Client: The target is a Thiaminase-2/PQQC domain-containing protein from Actinomycetota, possibly just one domain of it. The site is a mostly helical surface with a few loop residues, and the binder is a 92-residue minibinder.

Target sequence: MTSYFEEFTNAEAVLWNKYLYHPWMNGIREGSLTSDQFQFFLVQDMPYQRDFLNALLITSTRVVDPQAFLTLRDFISAEVEFEADLLDSAGVPWTFERWAAGPSREAYMNHLTRVAMEGTPGQVCAALLPCAAGFTGAMAEPSPKSSHPVIYQKWLEFYERPEQFSFSSALVRTFENEMAEAPATEIAHCKMIFTRSVQHQISVLDAAWRTEDRWQ

Starting binder: MSEDEEILYELFEILSDVQDVMLFLLLLVEDIKQKKVEKGKLSEEDIKAIKELEEIVDVLFEVNKEIFKEIKKVKKKGGLEGITYEEWRRKR

In silico complex, binder last:
């Protein structure tokens, strides 16, 4: 039996592969990203992770048994600390700009926040899942990382940890539990939300690849 | 309005209040944890506060679970399965 996660990625396989094999994703695996491309992504990811965390907290207070969502919260808290440590090691100063989203990142953050405020727990899982599962999937591709800059090695090693696979698996499992009794209209809504998150992920990777995401 | 329907809406009000308090406490915990991200360390007082807040949240999650059980019983008893907490809360 094919899971709904597999069904959703198969239904949009071209888009899903565009995300997993995005030039930024290939670049980090190959060790070829510029420091500006890497740092741009991390700086923009910091405010996004706050909204990811808030989506989990809101949802955790709306379900009968919150433990799955609180466990997912713990994984994100660890990732926030990890990314903050990477930025510190790269000499990126603690400033307001570290938390200021450009327009593409803000659009993604607004998508997550709207779903968290208005949606069902299943819809929240659908919104969050492409980030968790996509990065875990993309970073699982073989990499000759021993020849990479140390900071890229640390990034790749983070995604190789059992904890990161546990995070992705827990989110997939939580999503599948929500889908198991959902009516067809709810499943269709979740698919639309999932696909939009994949599109947003590609947009924020495009911005990091170009190192530009400016407000007018 | 039936007695069962009145009880159901009272349970919805209580559930909503419990969930609001849980969210406030969870956000407060995350505000305290933000100090670690910004300063590299939490004080012993911060660690103790987080633990105490999380213990309160755990109690409230058990209350939340029990209220859901009561809602389910009242819905079944009164034939009120069509009245959902999500729709009620959205209109609130």
């Amino acid at each position: 039996m094919t899971s709904y996660f597999e069904e959703f990625t198969n239904a949009e396989a071209v888009l899903w592969n565009k995300y997993l094999y995005h030039p930024w994703m290939n670049g980090i695996r190959e060790g070829s990203l510029t420091s500006d491309q890497f740092q741009f992504f991390l700086v923009q990811d910091m405010p996004y992770q706050r909204d990811f965390l808030n989506a989990l907290l809101i949802t955790s207070t709306r379900v009968v048994d919150p433990q799955a969502f609180l466990t997912l919260r713990d994984f994100i808290s660890a990732e926030v600390e990890f990314e903050a440590d990477l930025l510190d090691s790269a000499g990126v100063p603690w400033t307001f700009e570290r938390w200021a989203a450009g327009p593409s990142r803000e659009a993604y953050m607004n998508h997550l926040t709207r779903v968290a405020m208005e949606g069902t727990p299943g819809q929240v899982c659908a919104a969050l899942l492409p980030c968790a599962a996509g990065f875990t999937g993309a970073m699982a591709e073989p990499s000759p990382k021993s020849s990479h800059p140390v900071i890229y090695q640390k990034w790749l090693e983070f995604y190789e940890r059992p904890e990161q696979f546990s995070f992705s698996s827990a989110l997939v499992r939580t999503f599948e539990n929500e889908m198991a009794e959902a009516p067809a209209t709810e499943i269709a809504h979740c698919k639309m939300i999932f696909t939009r998150s994949v599109q947003h992920q590609i947009s924020v990777l495009d911005a990091a690849w170009r190192t530009e995401d400016r407000w007018q | 309005m039936s007695e069962d329907e009145e009880i159901l809406y009272e349970l919805f009000e209580i559930l909503s209040d419990v969930q609001d308090v849980m969210l406030f406490l969870l956000l407060l915990v995350e505000d305290i944890k933000q100090k670690k991200v910004e300063k590299g360390k939490l004080s012993e007082e911060d660690i103790k506060a987080i633990k105490e807040l999380e213990e309160i949240v755990d109690v409230l999650f058990e209350v939340n679970k029990e209220i859901f059980k009561e809602i389910k019983k009242v819905k079944k008893k009164g034939g009120l399965e069509g009245i959902t907490y999500e729709e009620w809360r959205r209109k609130r």

Consultant: Every effect I describe rests on how a predicted structure's interface is rated, so structures and outcomes alike are computed, not measured. Each candidate is compared with the template, the best design so far.

Client: Take leucine 26 to glycine and leucine 27 to tyrosine, in the binder's first helix. Leu26 rests against target Leu57 and Leu70, while Leu27 grazes target Asn54 and Leu57. Is this predicted to improve on the template?

Consultant: No, it is a large predicted step backward. The binder cannot be placed reliably, so its new contacts are unknown. Glycine removes a hydrophobic side chain and may loosen the helix, but the bulky tyrosine could also be responsible.

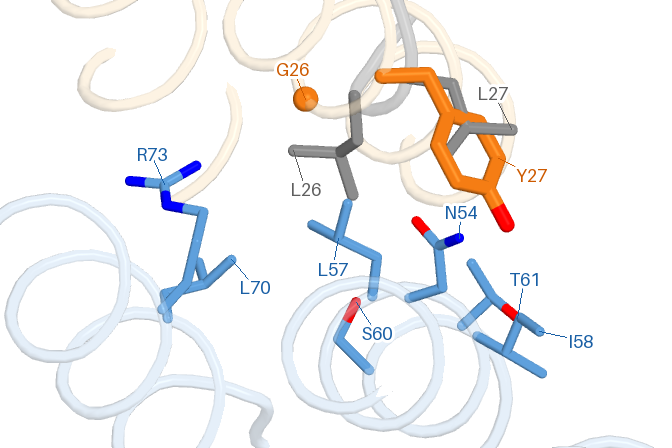
Leucine 26 to glycine and leucine 27 to tyrosine near target Asn54, Leu57 and Leu70, with old side chains gray, new ones orange and target residues blue. Here and below, any dashes link polar atoms that lie close in one sampled model; some don't hold up in repeat predictions, and the text doesn't count them.

Client: What about aspartate 17 to serine with phenylalanine 61 to tyrosine? Asp17, in the first helix, has no lasting target contact; Phe61, in the second, lies against target Pro66 and Leu70. Is predicted binding gained or reduced?

Consultant: Gained, in the prediction, and both changes enter the template. Tyr61 keeps those neighbors and adds a hydrogen bond to target Ser60, while Ser17 stays out of contact. Other contacts rearrange, with binder Asn64 moving its hydrogen bond from the backbone of target Val63 to that of Thr61. Neither change can take sole credit.

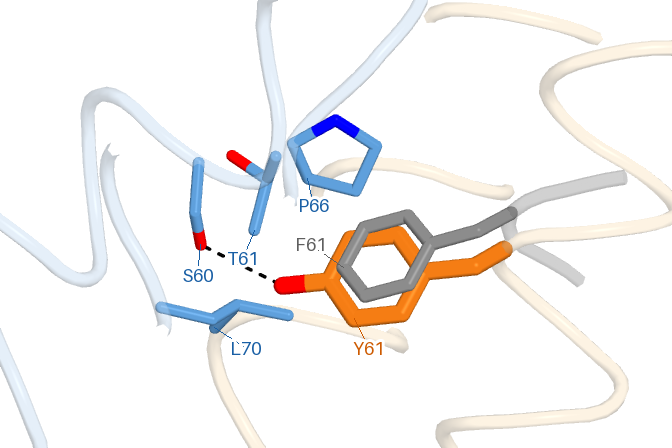
Phenylalanine 61 to tyrosine beside target Ser60, Pro66 and Leu70.

Client: Consider glutamine 34 to phenylalanine and tyrosine 61 to phenylalanine. Gln34, in the first helix, brushes target Arg50 and Trp94, and Tyr61 bonds to target Ser60. Would these be worth keeping?

Consultant: No, predicted binding declines. Phe34 settles against target Arg50 and Trp94, but Phe61 cannot bond to Ser60, and binder Asn64 loses its bond to target Thr61. Those losses may contribute, though the pairing leaves the cause open.

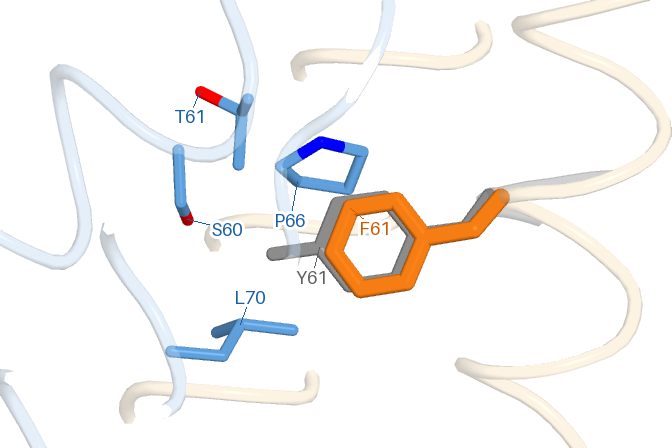
Tyrosine 61 to phenylalanine beside target Ser60, Pro66 and Leu70.

Client: Leu23, in the first helix, sits on target Leu57 and Ile58; Phe68, in the second, covers target Val63 and Val64. Does leucine 23 to tyrosine with phenylalanine 68 to arginine improve complementarity?

Consultant: No, modelled binding worsens sharply. Tyr23 touches the same pair, while Arg68 leaves the valines and hydrogen-bonds to the backbone of target Arg62. A charged side chain probably suits that hydrophobic loop poorly, although tyrosine may also fit less well than leucine.

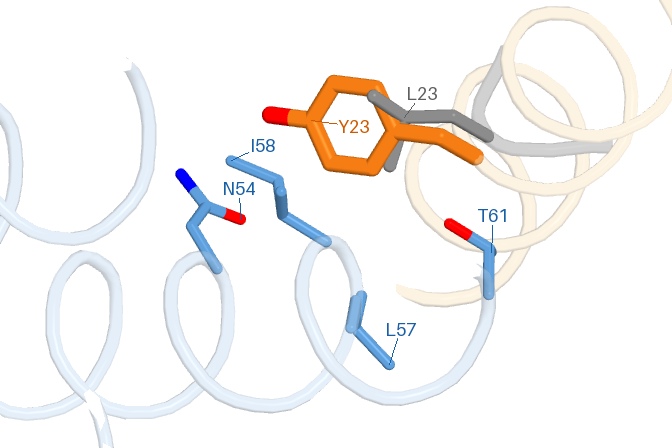
Leucine 23 to tyrosine beside target Leu57 and Ile58.

Client: Another candidate has leucine 27 to glutamine, glutamine 34 to phenylalanine and threonine 84 to aspartate. Leu27 now leans on target Asn54, Gln34 skims target Arg50 and Trp94, and Thr84, in a binder loop, has no regular partner. How does it bind compared with the template?

Consultant: It is predicted to bind more tightly, and all three changes carry forward. Gln27 hydrogen-bonds to target Asn54, Phe34 lies against target Arg50, Trp94 and Phe96, and Asp84 stays unengaged. Binder Glu30 also gains a hydrogen bond to target Ser77. Pairing amide with amide and ring with ring plausibly helps, but no change is isolated.

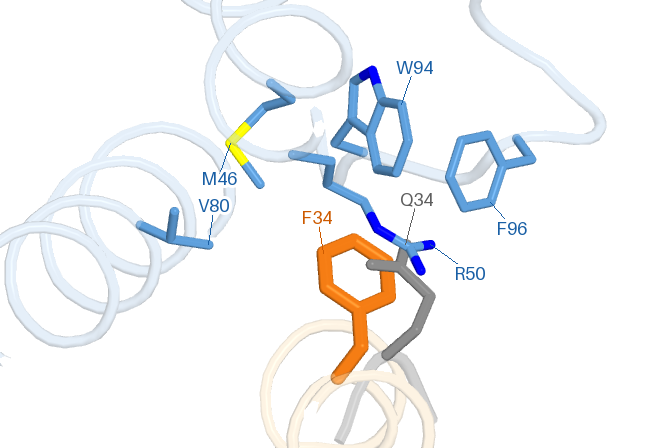
Glutamine 34 to phenylalanine among target Arg50, Trp94 and Phe96.

Client: Now take leucine 23 to isoleucine, glutamate 38 to alanine and phenylalanine 68 to tyrosine. Leu23 meets target Leu57 and Ile58, Glu38 in the first helix just reaches target Phe96, and Phe68 touches target Val64. Is this a predicted improvement?

Consultant: No, it comes out roughly equal, so the template stays. Ile23 contacts target Ile58 and Thr61, and Ala38 has no stable partner. Tyr68 keeps Val64 and bonds to the backbone of target Arg62. Retaining a branched hydrophobic residue and an aromatic ring probably preserves the fit.

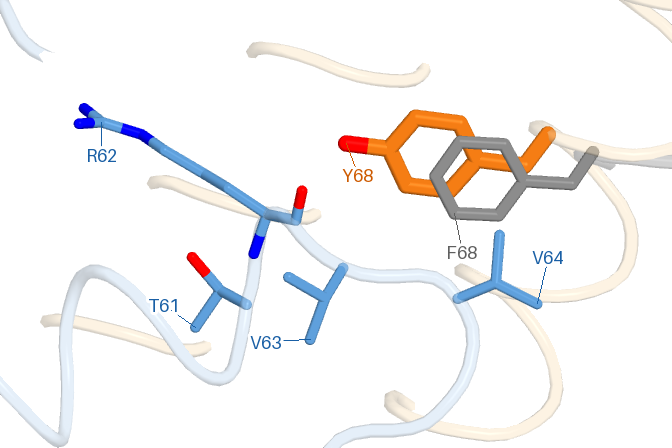
Phenylalanine 68 to tyrosine beside target Arg62, Val63 and Val64.

Client: In the first helix, Gln27 bonds to target Asn54, while Glu30 touches target Leu53 and Arg73 and bonds to Ser77. Is binding gained or reduced with glutamine 27 to methionine and glutamate 30 to asparagine?

Consultant: Greatly reduced, by prediction. Met27 hardly reaches Asn54, Asn30 rests on target Leu57 instead, and binder Asn64 loses its backbone bond. Giving up polar pairings and the negative charge near Arg73 is a likely cause.

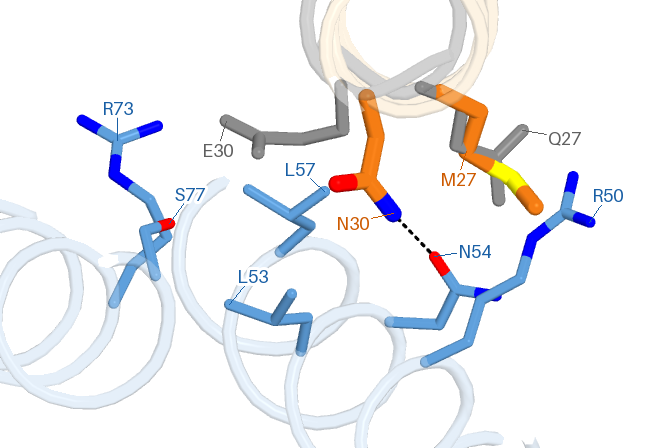
Glutamate 30 to asparagine and glutamine 27 to methionine near target Asn54, Arg73 and Ser77.

Client: Would leucine 23 to alanine with arginine 89 to serine be worth adopting? Leu23 covers target Leu57 and Ile58, and Arg89, in the third helix, sits near the likewise positive target Arg62.

Consultant: No, computed binding falls steeply. Ala23 only grazes target Ile58 and Thr61, and Ser89 makes no consistent contact. Any relief from charge repulsion seems outweighed by the lost hydrophobic packing.

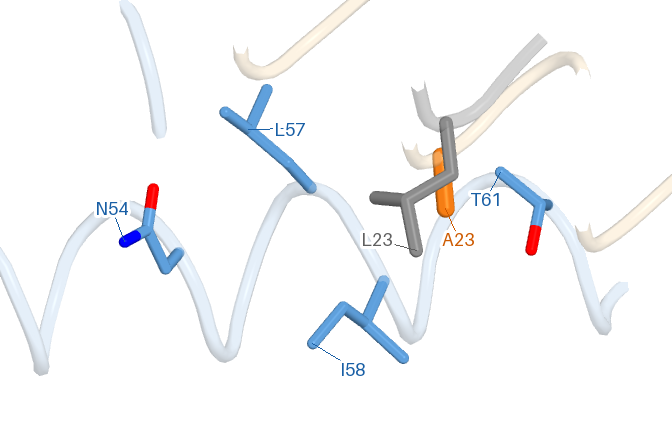
Leucine 23 to alanine near target Leu57, Ile58 and Thr61.

Client: Binder Tyr61 bonds to target Ser60 and lies against Pro66 and Leu70. Does tyrosine 61 to phenylalanine, on its own, improve complementarity?

Consultant: No, predicted binding is essentially unchanged, and the template keeps tyrosine. Phe61 loses Ser60 but holds the other contacts, suggesting that the hydroxyl is dispensable here. That cautions against explaining the earlier results at this position by its hydrogen bond alone.

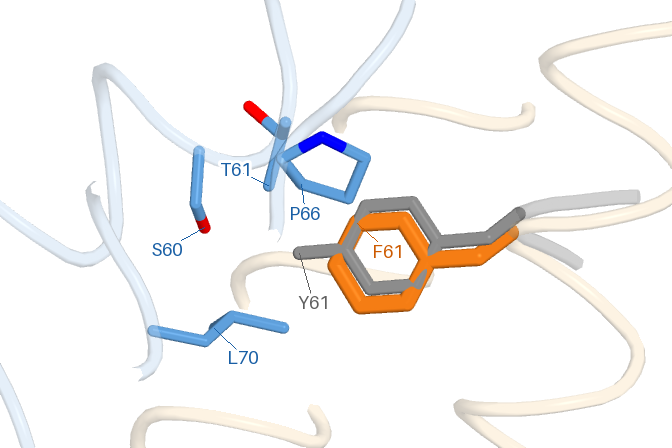
Tyrosine 61 to phenylalanine with target Ser60, Thr61, Pro66 and Leu70.

Client: Met22, in the first helix, rests on target Thr61. How does the candidate with methionine 22 to leucine compare with the template?

Consultant: It is expected to bind more tightly and becomes the template. Leu22 touches the same threonine, and binder Glu30 loses its bond to target Ser77, so the contacts don't explain the gain. Perhaps the less flexible leucine costs less to hold in place.

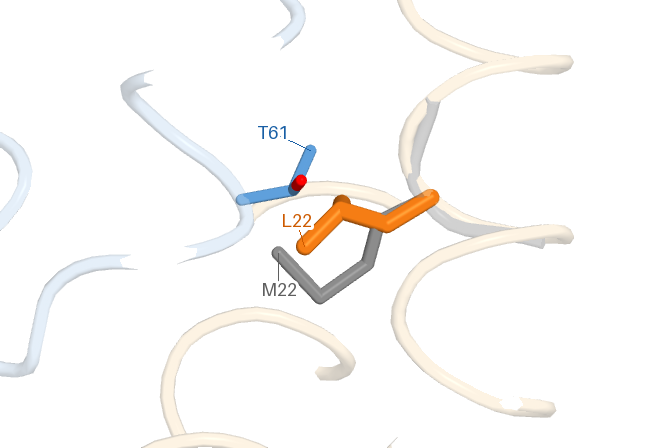
Methionine 22 to leucine beside target Thr61.

Client: Gln19, in the first helix, touches target Thr61 and hydrogen-bonds to its backbone; Phe68 now spans target Arg62, Val63 and Val64. Is glutamine 19 to methionine with phenylalanine 68 to tryptophan predicted to be an improvement?

Consultant: No, a predicted step backward. Met19 lies against target Thr61 and Arg62 without the hydrogen bond, and Trp68 keeps only Val64. Either the missing bond or a poorer fit of the larger ring could account for it.

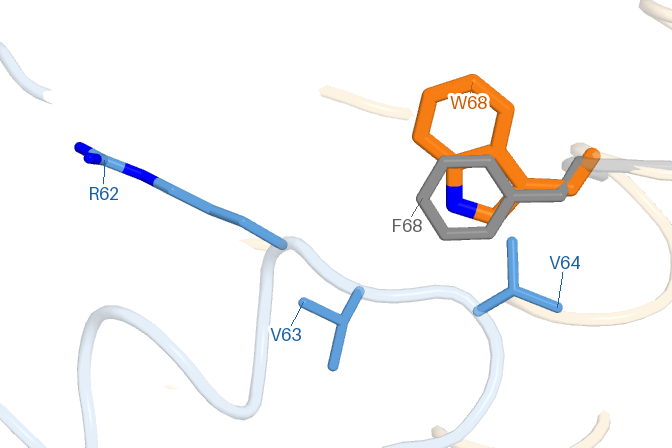
Phenylalanine 68 to tryptophan beside target Arg62, Val63 and Val64.

Client: Binder Glu38 has no persistent target contact in this template. Is binding gained or reduced with glutamate 38 to asparagine?

Consultant: Neither; modelled binding is about the same, and glutamate stays. Asn38 reaches target Trp94, but that contact apparently adds little.

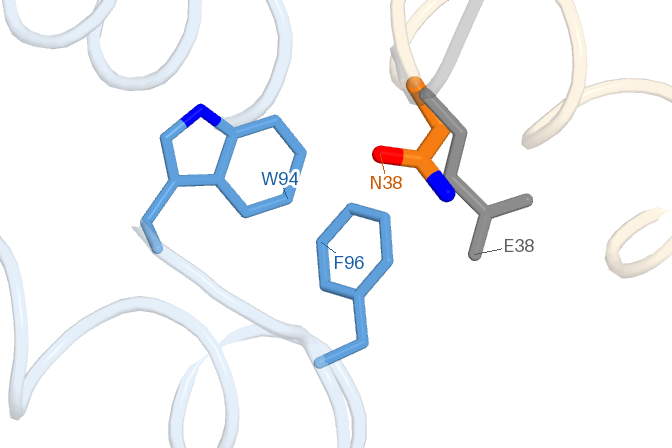
Glutamate 38 to asparagine near target Trp94 and Phe96.

Client: Suppose we adopt leucine 22 to alanine, leucine 23 to asparagine and phenylalanine 68 to valine. Leu22 touches target Thr61, Leu23 target Leu57 and Ile58, and Phe68 target Arg62 through Val64. Would they be worth keeping?

Consultant: No, predicted binding drops a long way, and the binder shifts on the target. Ala22 loses contact, Asn23 moves to Thr61, and Val68 retains only Val64. Binder Gln19 switches its backbone bond to target Val63, and binder Gln27 loses its bond to target Asn54. Stripping away so much hydrophobic bulk probably unseats the helices.

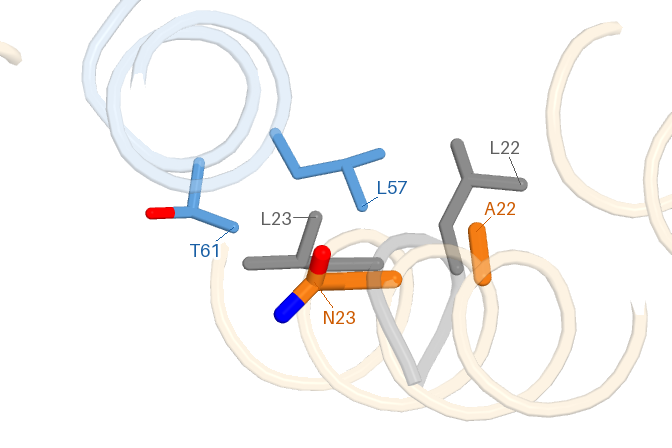
Leucine 23 to asparagine and leucine 22 to alanine near target Leu57 and Thr61, with the old binder overlaid on the new pose.

Client: Leu15, in the first helix, has no regular target partner, while Phe68 lies along target Arg62 through Val64. Does leucine 15 to alanine with phenylalanine 68 to tyrosine improve complementarity?

Consultant: No, computed binding barely moves, and neither change is kept. Ala15 remains unengaged. Tyr68 gives up Val63 but bonds to the backbone of Arg62, possibly an even trade.

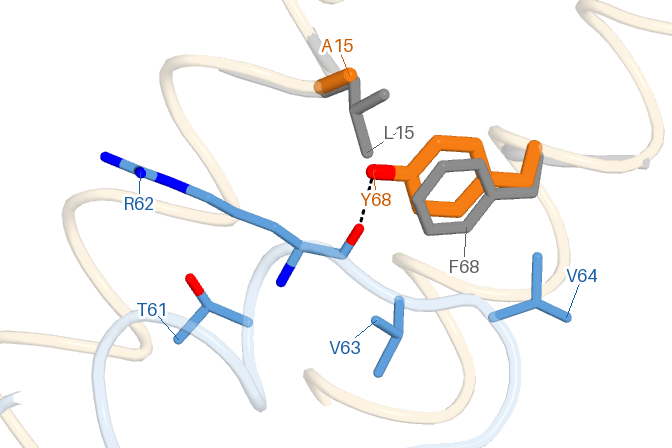
Phenylalanine 68 to tyrosine and leucine 15 to alanine, with target Arg62, Val63 and Val64.

Client: Binder Gln27 bonds to target Asn54, and Glu30 now touches target Leu53 and forms a salt bridge with target Arg73. With glutamine 27 to methionine and glutamate 30 to threonine, how does binding compare?

Consultant: It is predicted to be weaker than the template's. Met27 touches Asn54 without bonding, and Thr30 only brushes target Leu53 and Leu57. Lost polar pairings again seem likely to matter, though the two positions' effects cannot be separated.

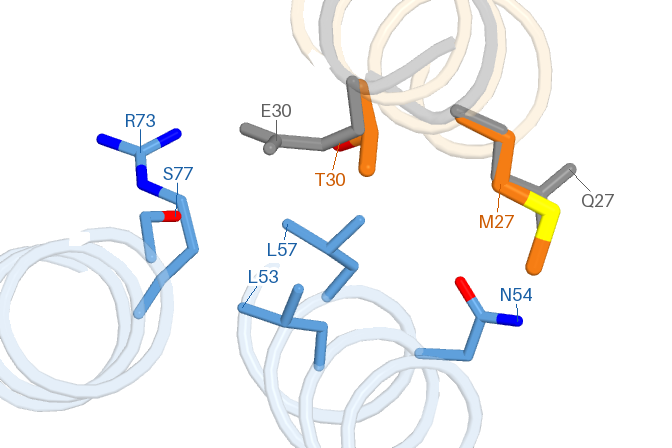
Glutamate 30 to threonine and glutamine 27 to methionine near target Leu53, Asn54 and Arg73.

Client: Which design comes out best overall?

Consultant: The template carrying Ser17, Leu22, Gln27, Phe34, Tyr61 and Asp84. It is predicted to bind far better than the start, with a confidently modelled interface.

Its sequence is: MSEDEEILYELFEILSSVQDVLLFLLQLVEDIKFKKVEKGKLSEEDIKAIKELEEIVDVLYEVNKEIFKEIKKVKKKGGLEGIDYEEWRRKR

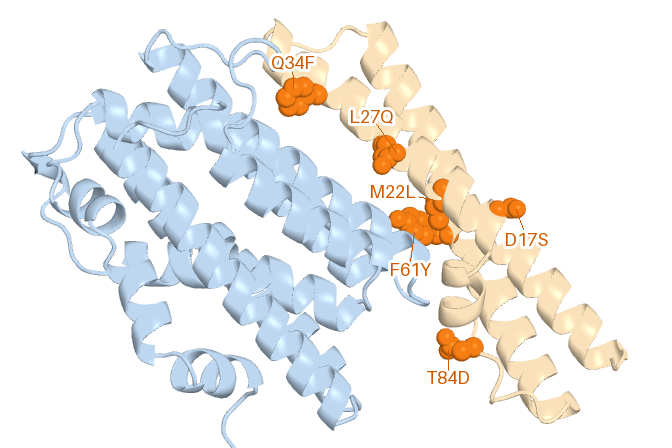
The whole final complex, with the target pale blue, the binder pale orange and side chains that differ from the start as orange spheres.

Client: So what does this target want from a binder?

Consultant: The predictions favor a hydrophobic center, with binder leucines 22, 23 and 26 over target Leu57, Ile58 and Thr61. Leu22 is the only gain traced to a single change, and isoleucine appears tolerated at 23. They also favor aromatic rings: phenylalanine or tyrosine at 61 against target Pro66 and Leu70, either at 68 by target Val64, and, less certainly, Phe34 against target Arg50 and Trp94.

Around that center, the favored design has polar partners. Binder Gln19 and Asn64 bond to the backbone of target Thr61, and binder Gln27 to target Asn54. Binder Glu30, Asp31 and Lys36 form salt bridges with target Arg73, Arg50 and Glu81, respectively. Binder positions 15 and 38 seem to matter little.

The predictions disfavor shrinking the central leucines, placing tyrosine or asparagine at 23, putting arginine, valine or tryptophan at 68, and removing the polar pairings at 19, 27 and 30. Each of those warnings comes from combined changes, so the individual costs remain uncertain.